Interviewer: What surface of the target does this binder cover?

Designer: The target is a bacterial adenylate kinase. The binder, a nanobody, lies across a patch of helices, the loops beside them and some neighboring strand, where charged side chains mix with nonpolar ones. The structures and every effect on binding discussed here are computed predictions, not measurements.

Interviewer: Here are the sequences, numbered sequentially along each chain rather than by an antibody scheme.

Target: MAQDKIILGFVGLPASGKGTSAEYFQKKYGASTYRFSTMLSDLIKRMYLENNRDNLIKMSEAIRSTFGEDTMAKVMAKDAESDTNNIIVVDGIRRMADIEYLSKLPNFVLIEIFADPHTRYDRITKRSEKSDDKTKTFEQFMEDHKRSTEISIPEVASHATEHIDNNGTTDNLEKNLDEILKKYSNLS

Starting nanobody: QVQLVESGGGLVQAGGSLRLSCAASGFTVSKAFMWWYRQAPGKEREWVAAIFYYYDKTWYADSVKGRFTISRDNAKNTVYLQMNSLKPEDTAVYYCNVALLTEGYGAEEYWGQGTQVTVSA

Co-folded model of the target and the binder:
């Protein structure tokens, strides 16, 4: 028997709409939002270090090498489980290890948000319209998928139980998100 | 452990066709983002084609679009590059490429040894 609480995990390649989806649940439903990168940046800030990519990588490496590869995944699952909100969103899922403990929770639903590479590229260039980032070519965008932060996303996505095609409008995405929430809330 | 082995290169007349193969071991091509590159003498290596595995979407450099087709055979763990309407400008060493996570932290790119394609006028 599922509980009132639902924990929604989002996985998707850059500009697929996973951040938009998490924000939608936060704004419309008051969901608690958790991100793997926030845990690292909180530690960085607590230590009065610069909050930059290099230090986030160093912090992640130090924690994983010292306390285990699954340490951050355990923290995420404990935080999600102990949160009293009835809707929890977990963002920044990128590796199978990230869902190891979350997937054991009875109310966890992994959702893939996907869109074609060209659709995602168009979104990136539009969002960068007021900066020089709009000069990134499609080739450079595709090369970014080789980064350690992106490589395993497709594998994790293949384990999702829900899949949302986000090649269309934001309104269509929001309707699909509402349908998923309705589906799993009625099972509790 | 990870290996990429290209084959199928050779000498062909302009307008001809070749099919390159990239046999992979140490990982599963159906779960990887696979790439073809080429490098002509004295030039930098350039992207040719990619296959985005979880939609089987394919992408091509403008110089080869409409003439080249990337595909894969998951049962054989192999990626192909079908090259049609070949031009002398396509003469290059062709490389297969993948990026994979390493143990712990980071990512590494793996390259095959390359296969020579020579297109005569």
């Amino acid at each position: 028997m599922a509980q009132d609480k639902i924990i929604l995990g989002f996985v998707g390649l850059p500009a697929s709409g996973k951040g938009t989806s998490a924000e939608y649940f936060q704004k419309k439903y008051g969901a608690s939002t958790y991100r793997f990168s926030t845990m690292l940046s909180d530690l960085i800030k607590r230590m009065y270090l610069e909050n930059n990519r290099d230090n986030l990588i160093k912090m992640s490496e130090a924690i994983r090498s010292t306390f285990g590869e699954d340490t951050m995944a355990k923290v995420m699952a404990k935080d999600a489980e102990s949160d009293t909100n009835n809707i929890i969103v977990v963002d920044g899922i990128r590796r199978m290890a990230d869902i190891e403990y979350l997937s054991k929770l009875p109310n966890f639903v992994l959702i893939e948000i996907f869109a074609d590479p060209h659709t995602r590229y168009d979104r990136i260039t539009k969002r960068s319209e007021k900066s020089d980032d709009k000069t990134k070519t499609f080739e450079q965008f595709m090369e970014d998928h080789k980064r350690s932060t992106e490589i395993s996303i497709p594998e994790v996505a293949s384990h999702a139980t829900e899949h949302i095609d986000n090649n269309g409008t934001t309104d269509n995405l929001e309707k699909n998100l509402d349908e998923i929430l309705k589906k799993y809330s009625n099972l509790s | 452990q990870v290996q990429l082995v290209e084959s199928g290169g050779g000498l062909v007349q302009a307008g001809g066709s070749l099919r390159l193969s990239c046999a992979a071991s140490g990982f599963t091509v159906s779960k990887a983002f696979m790439w073809w590159y080429r490098q002509a003498p004295g030039k930098e290596r350039e992207w040719v084609a990619a296959i985005f595995y979880y939609y089987d979407k394919t992408w091509y450099a403008d110089s080869v679009k409409g003439r080249f087709t990337i595909s894969r055979d998951n049962a054989k763990n192999t990626v192909y590059l079908q090259m049609n309407s070949l031009k002398p400008e396509d003469t290059a060493v062709y490389y297969c490429n993948v990026a994979l996570l390493t143990e712990g932290y980071g990512a590494e790119e793996y390259w095959g040894q390359g296969t020579q394609v020579t297109v005569s006028a």

What does the substitution Y105M in the nanobody's CDR3 do?

Designer: It is computed to be neutral, so the starting design stays. Tyr105 rests against the target's Glu61, while methionine only grazes Glu61, Arg64 and Ser148. That ring contact seems to contribute little in this design.

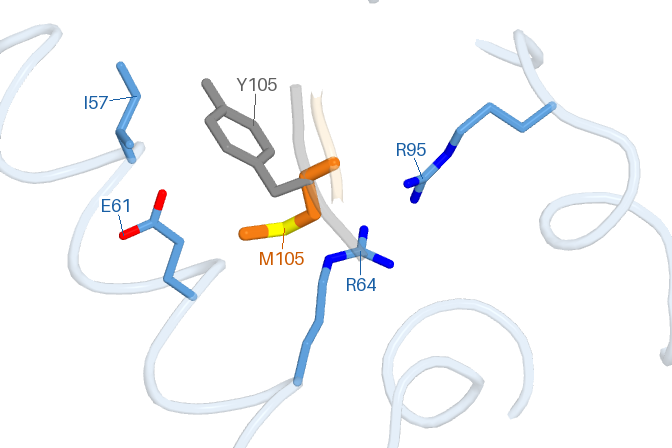
Y105M near the target's Glu61 and Arg64, with the old side chain in gray, the new one in orange and target residues in blue. The close-ups each come from a single predicted structure, whose polar contacts are dashed; the discussion ignores those that don't recur across predictions.

Interviewer: How about Y54W+L100F, in CDR2 and CDR3?

Designer: The pair is computed to be unfavorable. Tryptophan hydrogen-bonds to the target's Glu112, as Tyr54 does, and trades contact with Pro154 for Ala157, Ser158 and His163. Binder position 100 only brushes the target's Ile151 either way. The contacts don't reveal which substitution is responsible.

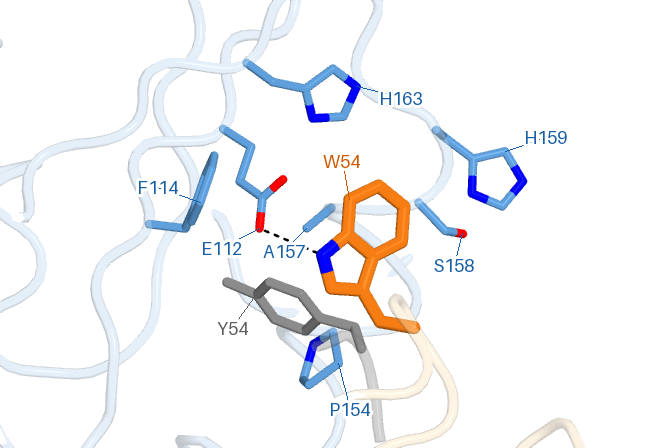
Y54W beside the target's Glu112, Pro154, Ala157, Ser158 and His163.

Interviewer: And A107D, in CDR3?

Designer: That is computed to be strongly unfavorable. Ala107 sits against the target's Ser148, and with aspartate no reliable bound arrangement emerges. A close fit around a methyl group may leave no room for a charged group that needs water.

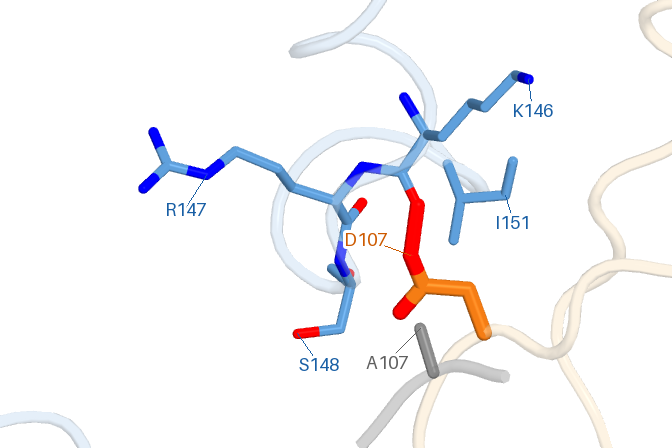
A107D next to the target's Lys146, Arg147, Ser148 and Ile151.

Interviewer: What happens with Y53E, in CDR2?

Designer: The prediction is essentially unchanged, and it is not adopted. Tyr53 lies on the target's Pro154 and hydrogen-bonds to the backbone of Glu155, whereas glutamate finds no lasting partner. Those contacts appear dispensable here.

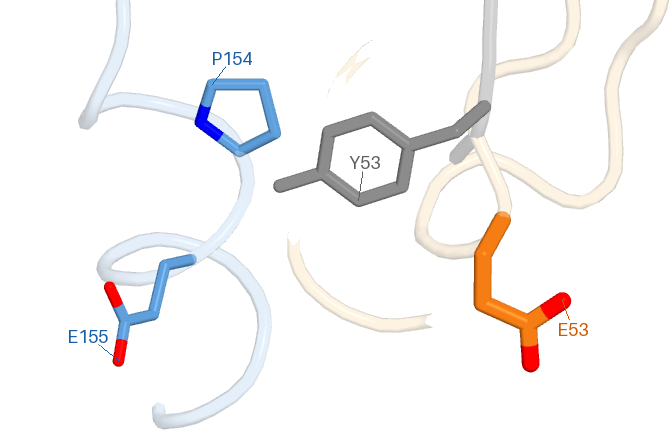
Y53E near the target's Pro154 and Glu155.

Interviewer: What about Y55R, in the same loop?

Designer: It is computed to be favorable and becomes the best design so far. Tyr55 leans on the target's Phe114. Arginine keeps that contact and adds a salt bridge to Glu112, so the gain plausibly comes from a side chain that suits both an aromatic ring and an acid. Elsewhere, the binder's Tyr105 shifts from Glu61 to Glu69.

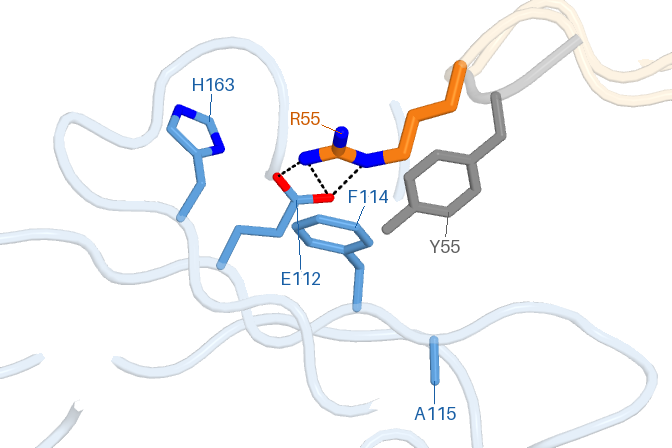
Y55R beside the target's Glu112, Phe114 and His163.

Interviewer: With Arg55 in place, how does A99V in CDR3 fare?

Designer: It is computed to be unfavorable. Valine keeps Ala99's contact with the target's Lys146 and also reaches Ile151. However, the binder's Glu109 no longer lies against Lys146, and its Tyr105 loses a hydrogen bond to Glu69. The extra bulk may displace its neighbors.

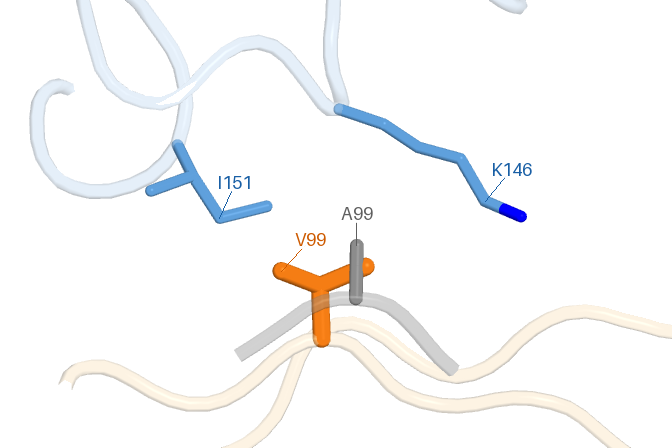
A99V with the target's Lys146 and Ile151.

Interviewer: And F33L, in CDR1?

Designer: It comes out neutral and is left behind. Phe33 rests on the target's His145, which leucine hardly reaches. Meanwhile the binder's framework Trp47 gains contacts with Glu139, Met142 and Glu143, perhaps offsetting the loss.

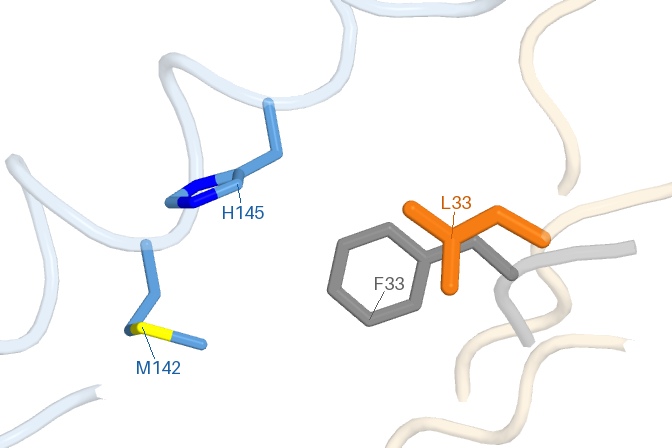
F33L near the target's Met142 and His145.

Interviewer: What comes of L100I+Y105F, both in CDR3?

Designer: Together they are computed to be unfavorable. Position 100 still just skims the target's Ile151. Tyr105 in the best design so far lies against Arg64, Glu69 and Arg95 and hydrogen-bonds to Glu69. Phenylalanine, lacking the hydroxyl, only grazes Ile57 and Ser148. That loss could explain the result, though neither substitution is isolated.

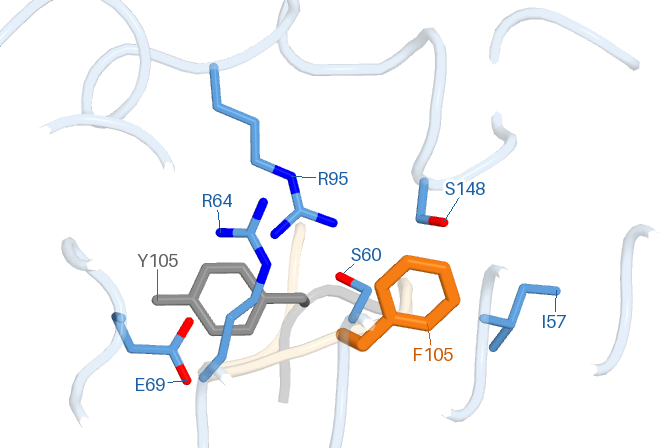
Y105F among the target's Ile57, Arg64, Glu69, Arg95 and Ser148.

Interviewer: How does G106H, in the same loop, turn out?

Designer: It makes no real computed difference, so glycine stays. Gly106 is only just within reach of the target's Ser148, and histidine makes no consistent contact, possibly because it points toward solvent.

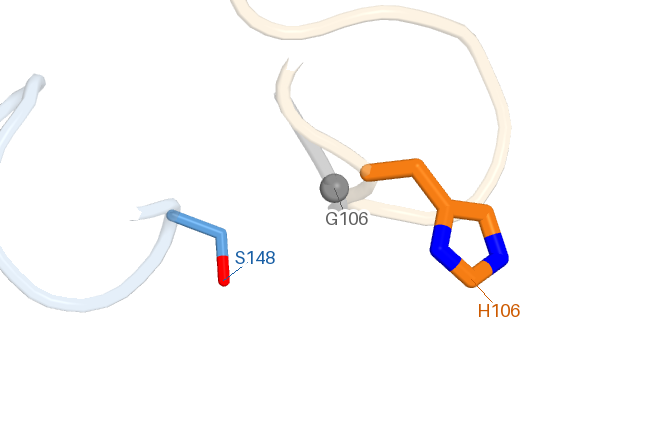
G106H near the target's Ser148.

Interviewer: What about N97R, at the base of CDR3?

Designer: This one is computed to be strongly unfavorable. Asn97 hydrogen-bonds to the target's Lys146, and the arginine candidate has no dependable predicted placement. A long, positive side chain would probably both crowd and repel that lysine.

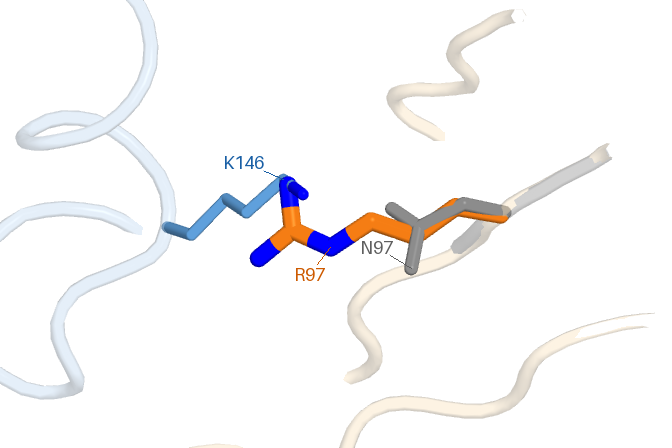
N97R, laid onto the earlier design's pose, beside the target's Lys146.

Interviewer: And K57Y+L101P, in CDR2 and CDR3?

Designer: The combination is computed to be favorable, making it the best design so far. Lys57 gives up a salt bridge to the target's Asp116, but tyrosine lies against Asp116 and Pro117 and hydrogen-bonds to the backbone of Ala115. Proline keeps Leu101's contact with the target's Ile151 and may stiffen the loop. The binder's Tyr105 loses some contact with Glu69. Either substitution, or both, could supply the gain.

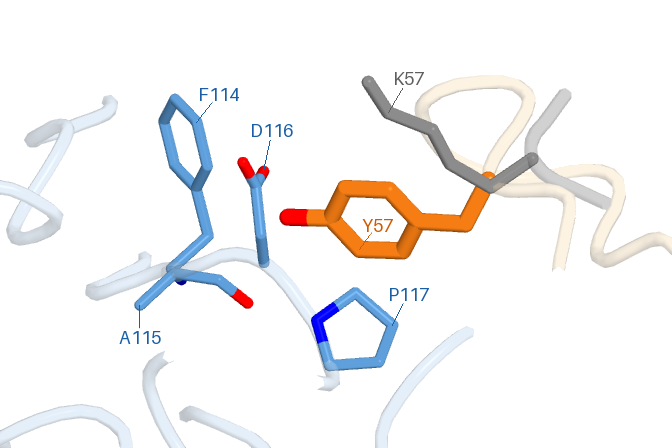
K57Y beside the target's Ala115, Asp116 and Pro117.

Interviewer: On that background, what does L100F do alone?

Designer: It is computed to be unfavorable. Like leucine, phenylalanine scarcely meets the target's Ile151, but the binder's Tyr105 loses contact with Arg64. The effect may be indirect, through the shape of CDR3. This substitution could also have contributed to the earlier result with Y54W.

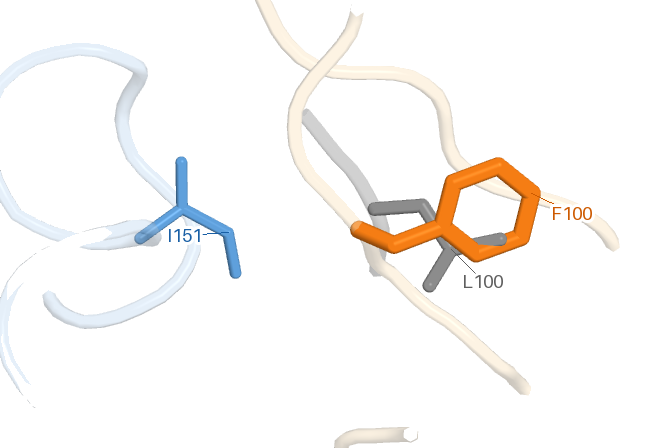
L100F near the target's Ile151.

Interviewer: How about P101D?

Designer: The computed effect is strongly unfavorable. Aspartate keeps proline's contact with the target's Ile151 and adds a hydrogen bond to Ser152. Yet the binder's Arg55 loses a hydrogen bond to His163, Trp59 leaves Pro117, and Tyr105 leaves Arg95. A charge against nonpolar Ile151, or a looser loop, may unsettle the wider interface.

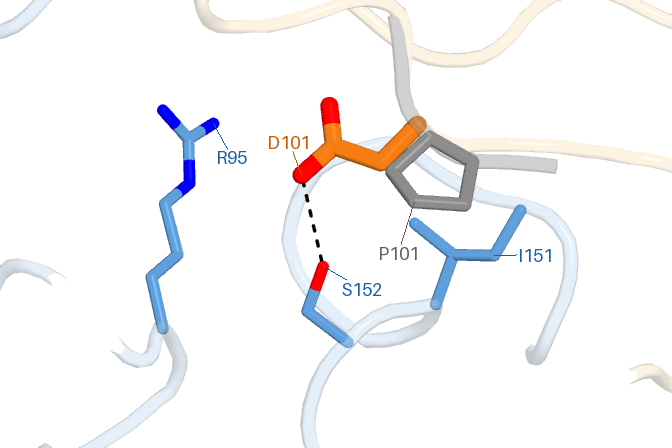
P101D with the target's Arg95, Ile151 and Ser152.

Interviewer: What happens with F52I+Y54Q, both in CDR2?

Designer: That candidate is computed to be unfavorable. Phe52 now rests on the target's Pro154, while isoleucine only brushes Leu13. Tyr54 hydrogen-bonds to Glu112 and His163 and lies against Ala157 and Ser158, whereas glutamine holds no stable contact. Losing the rings probably matters, but their shares can't be separated.

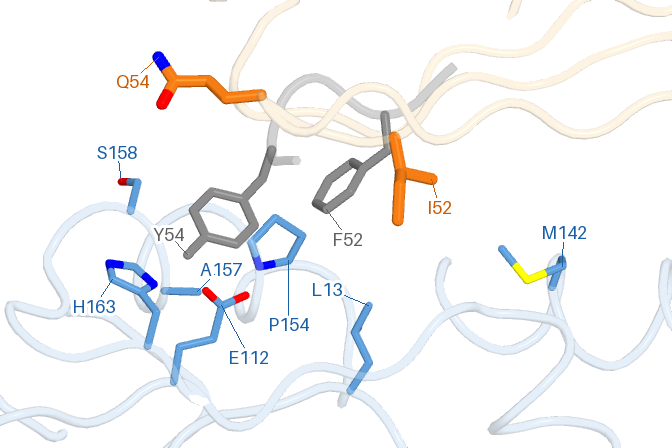
F52I+Y54Q near the target's Leu13, Glu112, Pro154, Ala157, Ser158 and His163.

Interviewer: And A99L?

Designer: It is computed to be strongly unfavorable. Alanine fits against the target's Lys146, but leucine yields no trustworthy model of the complex. Taken with valine, this suggests a tight space where the penalty grows with size.

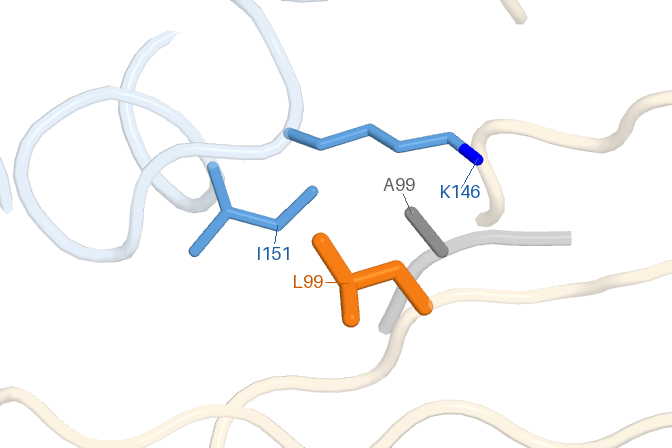
A99L beside the target's Lys146 and Ile151.

Interviewer: What does G106V do?

Designer: It is computed to be unfavorable. Glycine grazes the target's Ser148 and Ile151, valine only Ser148, and the binder's Ala107 gains a backbone hydrogen bond to Ser148. These contacts don't explain the result. Since histidine was tolerated earlier, valine's branching near the backbone is a likelier cause than size.

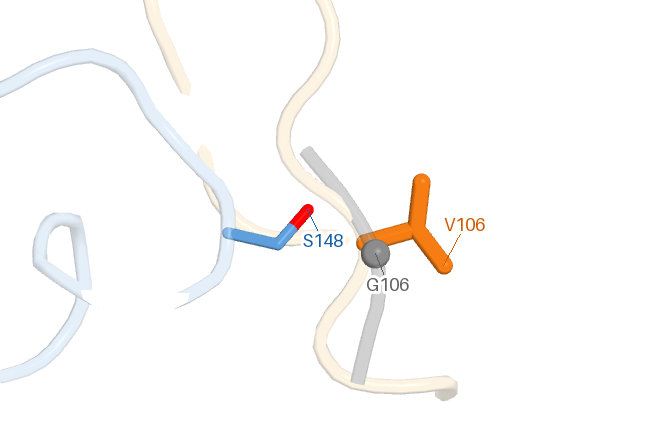
G106V near the target's Ser148.

Interviewer: Which design is best overall?

Designer: The one carrying Y55R+K57Y+L101P. It is computed to be much more favorable than the start, although its predicted interface is only moderately confident.

Final nanobody: QVQLVESGGGLVQAGGSLRLSCAASGFTVSKAFMWWYRQAPGKEREWVAAIFYYRDYTWYADSVKGRFTISRDNAKNTVYLQMNSLKPEDTAVYYCNVALPTEGYGAEEYWGQGTQVTVSA

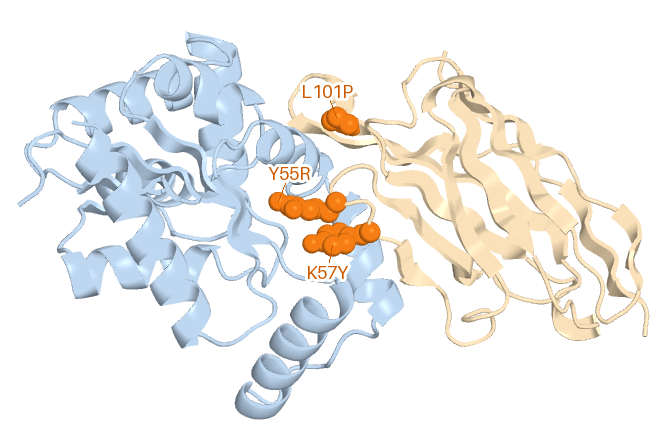
The whole final complex, with the target in pale blue, the binder in pale orange and the side chains that differ from the start as orange spheres.

Interviewer: So what does this target want from a binder?

Designer: The predictions favor a close fit around the target's Lys146. The binder's Tyr37, Asn97 and Glu109 give it polar partners, while Trp35 and a small Ala99 lie against it. Nearby, the binder's Trp47 and Trp59 cover the helix bearing Phe138 and Met142, though substitutions there are untested.

In CDR2, they favor arginine at 55, pairing with the target's Glu112 while covering Phe114. Tyr57 against the target's Pro117 and Pro101 against its Ile151 are supported as a pair. Keeping Phe52 and Tyr54 also looks preferable, as does keeping Leu100, Tyr105 and a small Ala107 in CDR3. Binder positions 33 and 53 each tolerate the replacement tried.

The predictions argue against bulk at 99, arginine at 97, aspartate at 101 or 107, phenylalanine at 100 and valine at 106. An added contact is not enough on its own, because several unfavorable candidates gain one, sometimes while loosening others across the interface.